Mutations in a helical minibinder against an archaeal TRAM domain protein

A methionine on a surface loop is the most distinctive residue of this site on the target, a TRAM domain-containing protein from Archaea. The site also takes in a face of beta strands, built largely from small side chains, and an acidic helix. The binder is a helical protein of 84 residues. All structures and binding outcomes described here are computational predictions, and none has been measured.

Target sequence: MGDQTEKTGRFLVTHAEDDSAVLKDVDDSQVHTLAENPGVEAGDVLDATVRAVPPMGVSWSVVAVDERRSLRVERSEEPPTARERDLAATQETGEVKREERAGMGEIHVISVPDERTDEAVDDVLDDEATLVRAARMDDVVRVEVRTEPGVVAVRYLP

Starting binder sequence: GIPPTIDNLDEDMTPEEILKLKSEYAKELAKLRIKMAKMSKMAPPEQAKKVYKKIMKEMDEFVKKYGGKKDLDDFYQREKELEQ

Predicted complex (target, then binder):
């Protein structure tokens, strides 16, 4: 580590404690561990500048925050919409169809075997990749998962 | 048999068992990274090599127990740079 390394980007907070945090750059997947917590919580998305802490560069500090939002992920009791069902009808098991929502956000319709639907919902709810995808989408703050046998609709919403 | 790791899932694991393993792995990885960051932050410059060796030992033990070496590539690459 010769120079102080700085980068500006978008970071998902994957873990946070009172005195530490772990950030993931959503574009290059690099992990930036903070040896102090600048007031963030897991599920936060930061547009920020970070700087490696000498001499070893194994920890980072946040030197500027341009924007912060907090993601929420939840399972809905609502069934998939008519559009989401139409998309599912065009798919075979194991396929995923992605569609931009009017205005803002996306829907991802996943086709699974009927008997594995609840497992697939749990996979989506617990998968860090769900949050990374949400973090890449401007103005998305909520991920809502709707389901019926054989269909998992993941809704990325403002 | 051999306990499964994040790199070597048993073929007969249920989805729930896989999810539990992934959740435990993610928690333990975060703890390790925080520990290593705190160790490096507190290291005076004259002790840097000693501290990185301790960090590498912690990483090696973690990988032996849990797998996931690629999630620590940034630290392993740092070690190569310090040796040069």
């Amino acid at each position: 580590m010769g120079d102080q390394t700085e980068k500006t980007g978008r970071f998902l907070v994957t873990h946070a404690e009172d005195d530490s945090a772990v950030l993931k750059d959503v574009d290059d997947s690099q992990v930036h561990t903070l040896a102090e917590n600048p007031g963030v919580e897991a599920g936060d998305v930061l547009d920020a500048t970070v700087r490696a802490v000498p001499p070893m560069g194994v920890s980072w500090s946040v030197v500027a925050v341009d924007e912060r939002r907090s993601l929420r992920v939840e399972r809905s009791e609502e069934p998939p919409t008519a559009r989401e069902r139409d998309l599912a009808a065009t798919q075979e098991t194991g396929e995923v169809k992605r569609e931009e929502r009017a205005g803002m956000g996306e829907i991802h319709v996943i086709s699974v075997p009927d008997e594995r639907t609840d497992e697939a919902v749990d996979d989506v709810l617990d998968d860090e990749a769900t949050l990374v995808r949400a973090a890449r989408m401007d103005d998305v703050v909520r991920v809502e998962v709707r389901t019926e046998p054989g269909v998992v609709a993941v809704r990325y919403l403002p | 048999g051999i306990p499964p790791t994040i790199d070597n899932l048993d073929e007969d694991m249920t989805p729930e068992e896989i999810l539990k393993l992934k959740s435990e792995y993610a928690k333990e990885l975060a703890k390790l990274r925080i520990k290593m960051a705190k160790m490096s932050k507190m290291a005076p410059p004259e002790q840097a090599k000693k501290v990185y060796k301790k960090i590498m030992k912690e990483m090696d033990e973690f990988v032996k127990k849990y797998g996931g070496k690629k999630d620590l590539d940034d630290f392993y690459q740092r070690e190569k740079e310090l040796e040069q």

The binder's first helix runs from the target's acidic helix, across its strands, to the loop carrying Met56. The second and third helices also meet that loop. Each variant is made from and compared with the working design, meaning the best design up to that point.

A30E replaces an alanine in the binder's first helix that rests against target His15. The mutation is expected to reduce affinity sharply, and the variant has no reliable bound position. Glutamate is probably too large for so close an approach to the strands, and its charge would be costly to bury.

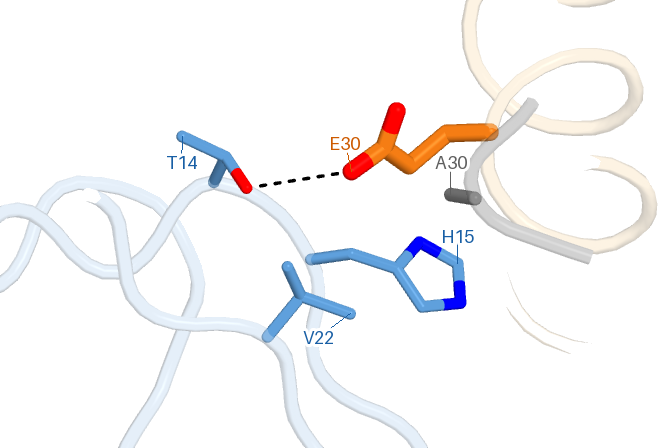
A30E is shown near target Thr14, His15 and Val22, with the old side chain gray, the new one orange and target residues blue. These views use one predicted model apiece and draw its polar contacts as dashes; the text follows the consensus of the predictions, so the two can differ.

K38T changes a first-helix lysine that forms a salt bridge with target Asp19. It is computed to be about neutral, and Lys38 stays. Threonine makes no lasting contact, and binder Ser40 also loses its packing against target Met56. The salt bridge seems to add little, as is common for ion pairs exposed to water.

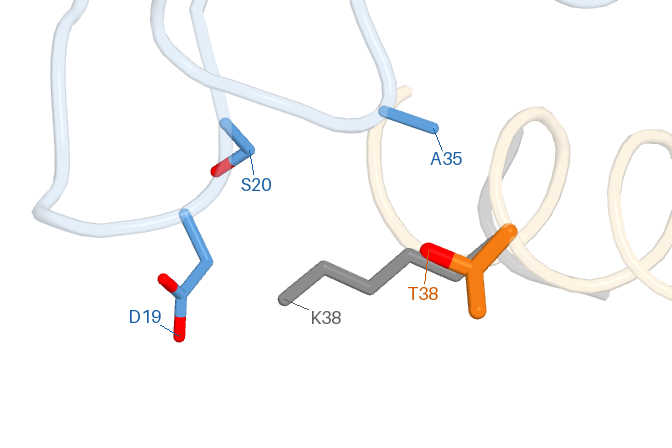
K38T is shown with target Asp19, Ser20 and Ala35.

R33I acts on a first-helix arginine that lies against target Val31 and hydrogen bonds to target Thr33. This is expected to hurt badly. No dependable complex emerges, which suggests that a short, beta-branched side chain cannot stand in for arginine's long, flexible reach across the strand.

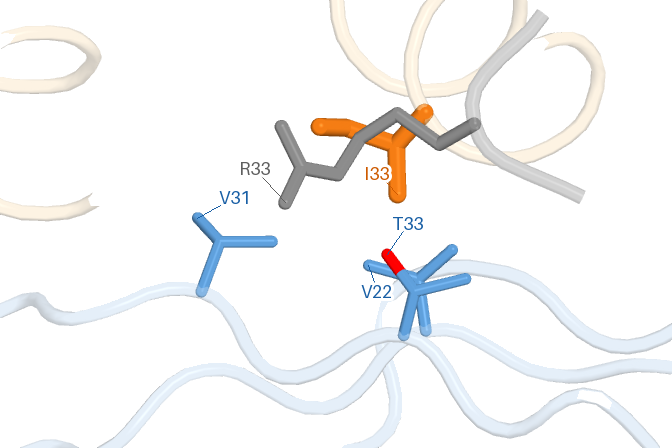
R33I is shown with target Val22, Val31 and Thr33.

S40G removes the side chain of a serine, late in the first helix, that presses on target Met56 and Val58. The mutation is computed to be strongly favorable and enters the working design. Gly40 only grazes target Pro55 and Met56, but binder Tyr52 now packs against Met56, and binder Arg78 hydrogen bonds to the backbone of target Gly57. Glycine usually costs a helix some stability. Here the space it leaves probably repays that cost by letting the target loop settle against the other two helices.

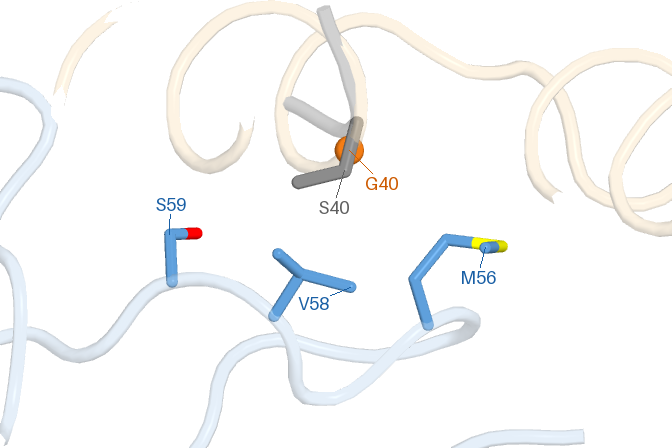
S40G is shown with target Met56, Val58 and Ser59.

One helical turn earlier, A37E replaces an alanine seated against target Thr33 and Ser59. Affinity is expected to fall steeply, so Ala37 is kept. The binder can no longer be placed with confidence, most likely because a space suited to a methyl group cannot take a longer, charged side chain.

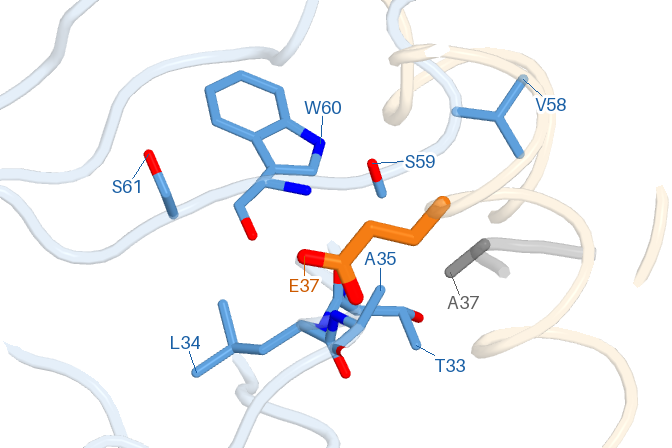
A37E, overlaid on the working design's pose, is shown with target residues including Thr33, Ala35, Val58 and Ser59.

P44S alters a proline that has no steady target contact, in the loop between the binder's first two helices. It is expected to help and is carried forward. Ser44 just brushes target Pro55, which hardly explains the gain. A more flexible turn may fit the target loop better.

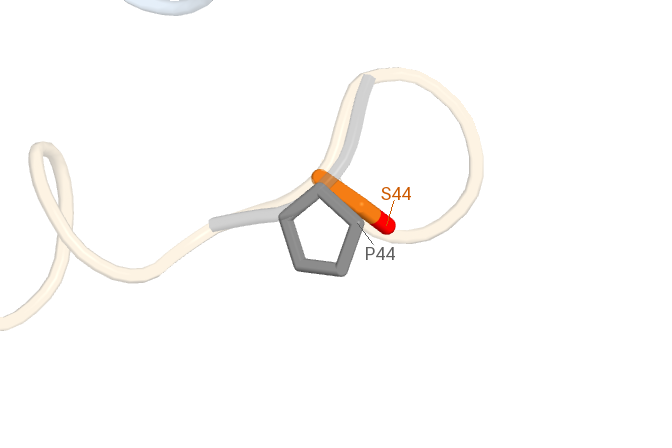
P44S is shown with no target residue near enough to be drawn.

A30M+R33L changes both the alanine against target His15 and the arginine that now packs against target Val31 and Thr33. The pair is computed to be highly unfavorable and gives no trustworthy binding pose. Crowding at binder position 30 would agree with the A30E result, but the arginine is lost too, so the blame cannot be assigned to one mutation.

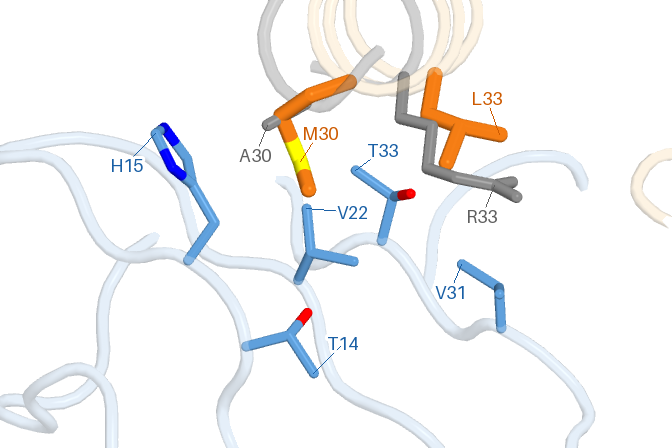
A30M+R33L is shown with target Thr14, His15, Val22, Val31 and Thr33.

In the third helix, F75V shrinks a phenylalanine that rests on target Val58. This is expected to reduce affinity, and Phe75 stays. Valine scarcely reaches Val58, and new packing between binder Arg78 and target Met56 does not make up the difference. The ring's length appears to be needed to span the gap to the loop.

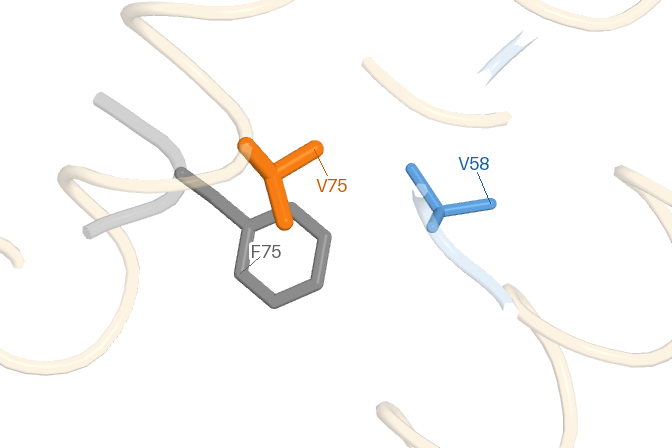
F75V is shown with target Val58.

L19K puts a positive charge early in the first helix, where leucine lies against target Asp126. Predicted affinity is essentially unchanged, and the mutation is not adopted. Lys19 forms a salt bridge with Asp126, but in this variant the ion pair seems worth about as much as the packing it replaces.

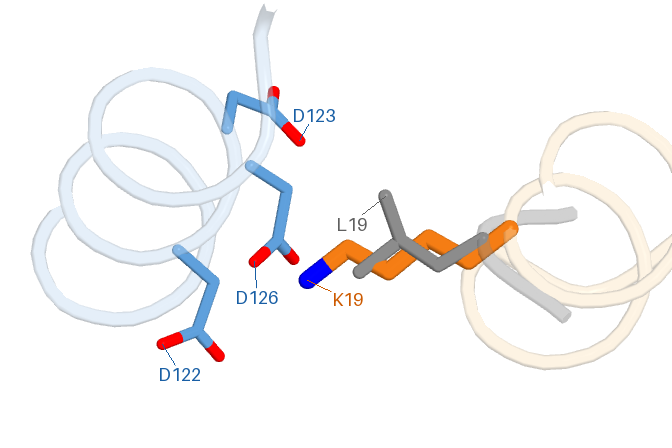
L19K is shown with target Asp122, Asp123 and Asp126.

L19K+Y52M combines that same replacement of the leucine at target Asp126 with a change to the second-helix tyrosine lying against target Met56. Together they are expected to enhance affinity, and both join the working design. Lys19 again pairs with Asp126, Met52 keeps the contact with Met56, and binder Arg78 gains a hydrogen bond to the backbone of target Pro55. Since L19K alone is neutral, the gain probably comes from Y52M, although it may depend on the combination. A flexible methionine could mold around the target loop more readily than a rigid ring.

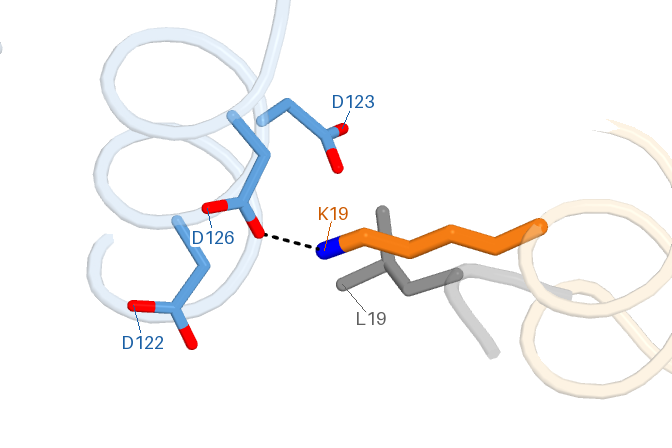
The L19K mutation of this pair is shown with target Asp122, Asp123 and Asp126.

G40K+E81W replaces the glycine lightly touching target Met56 and Val58, along with a third-helix glutamate that skims target Met1. The variant is expected to hurt severely, and no convincing complex is predicted. Lysine plausibly fills the room that S40G opened for the loop, though the tryptophan may contribute as well.

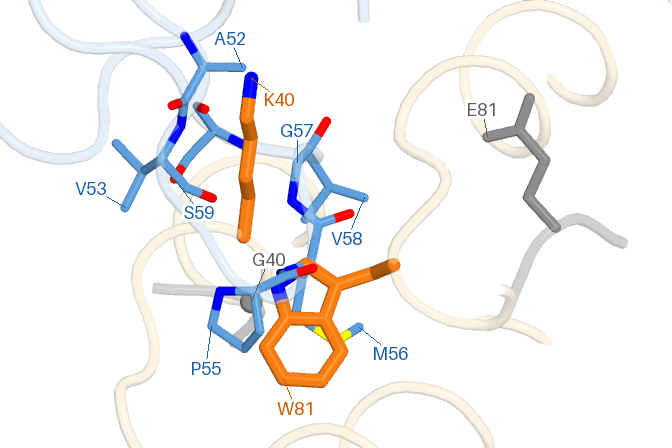
G40K+E81W, overlaid on the working design's pose, is shown with target residues including Pro55, Met56, Gly57 and Val58.

F75A cuts the phenylalanine on target Val58 back to a methyl group. It is computed to be very unfavorable. Ala75 has no stable contact with the target, and binder Arg78 loses its hydrogen bonds to the backbone of target Pro55 and Met56. Taken with F75V, this suggests that the penalty grows as the side chain shrinks, and that the ring helps hold the loop where Arg78 can reach it.

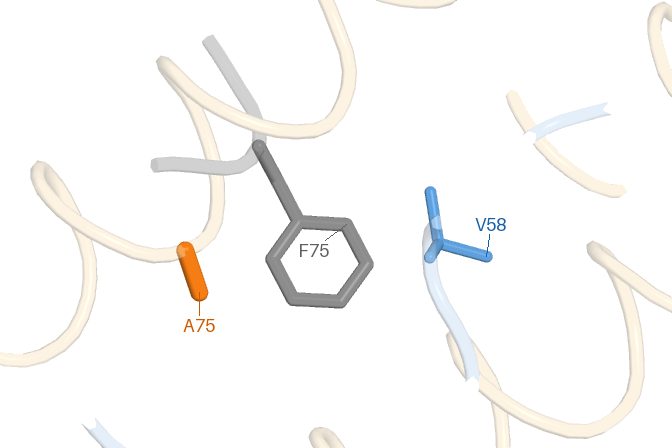
F75A is shown with target Val58.

R33L+I34V changes neighbors in the first helix: the arginine on target Val31 and Thr33, and the isoleucine on target Ser20 and Val22. The pair is expected to reduce affinity and is set aside. Leu33 packs against target Val22 and Val31 but leaves Thr33, while Val34 retains only Ser20. Binder Arg78 also loses its hydrogen bond to target Pro55. The shorter side chains seem to cover the strands less fully, though their effects cannot be separated. Because this variant still docks with Leu33, A30M looks the likelier cause of the lost pose in A30M+R33L.

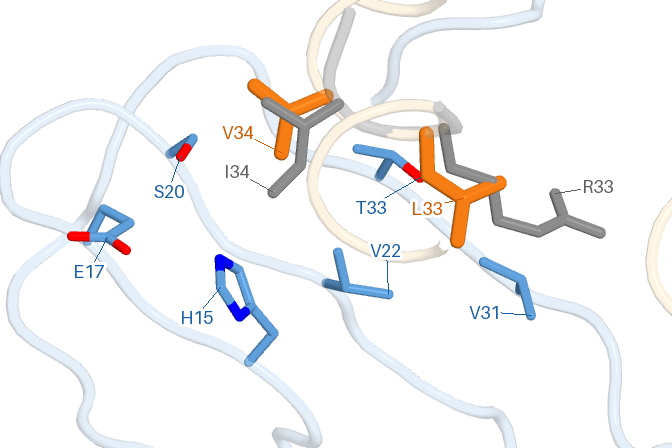
R33L+I34V is shown with target His15, Glu17, Ser20, Val22, Val31 and Thr33.

P15N swaps out a proline near the start of the first helix that makes glancing contact with target Glu119. The computed effect is negligible, so Pro15 remains. Asn15 hydrogen bonds to Glu119, but at the edge of the interface such a bond probably does little more than replace one made to water.

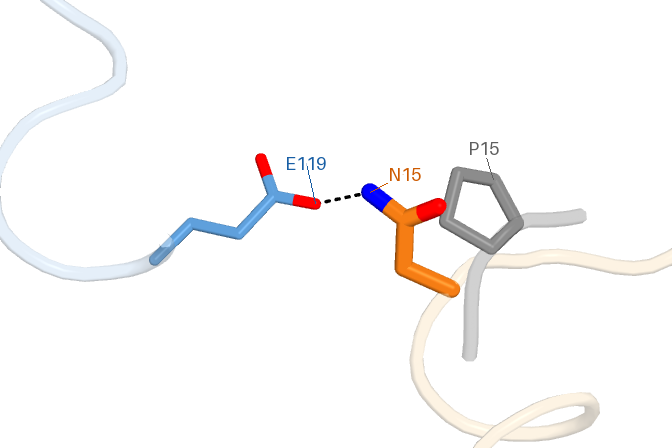
P15N is shown with target Glu119.

I34Q+L82W replaces the isoleucine on target Ser20 and Val22 and a third-helix leucine that sits against target Met56. A large reduction in affinity is expected, and the bound arrangement becomes uncertain. Glutamine may put a polar group where a nonpolar one fits better, tryptophan may crowd Met56, or both may matter.

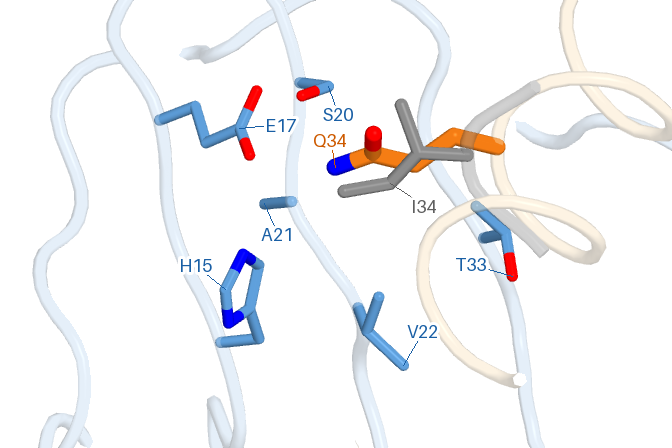
The I34Q mutation of this pair, overlaid on the working design's pose, is shown with target residues including His15, Ser20, Val22 and Thr33.

The best design overall is L19K+S40G+P44S+Y52M, a combination computed to be far more favorable than the starting binder.

Final binder sequence: GIPPTIDNLDEDMTPEEIKKLKSEYAKELAKLRIKMAKMGKMASPEQAKKVMKKIMKEMDEFVKKYGGKKDLDDFYQREKELEQ

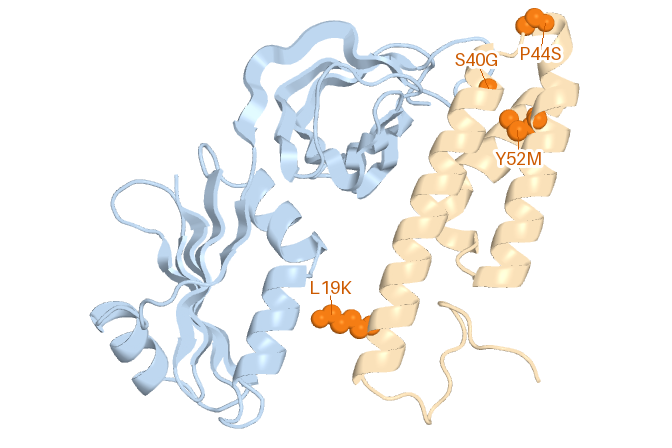
The whole final complex is shown with the target pale blue, the binder pale orange and the side chains that differ from the start as orange spheres.

The predictions favor a binder that makes room for the target's Met56 loop and then surrounds it. Glycine at binder position 40 appears to supply the room, while binder Ala43, Val51, Met52 and Leu82 give Met56 a nonpolar surround. Serine is preferred to proline at position 44 in the nearby turn. On the third helix, position 75 does best with a large hydrophobic side chain such as phenylalanine against target Val58, and Arg78 both packs against the loop and hydrogen bonds to its backbone.

Across the target's strands, the predictions favor alanine at binder positions 30 and 37, a long arginine at 33 and a nonpolar isoleucine at 34, although position 34 is only varied in pairs. Polar contacts from binder positions 15, 19 and 38 to the target's acidic residues make little computed difference on their own. The changes to avoid are added bulk or charge at positions 30, 37 and probably 40, and shorter side chains at 33 and 75.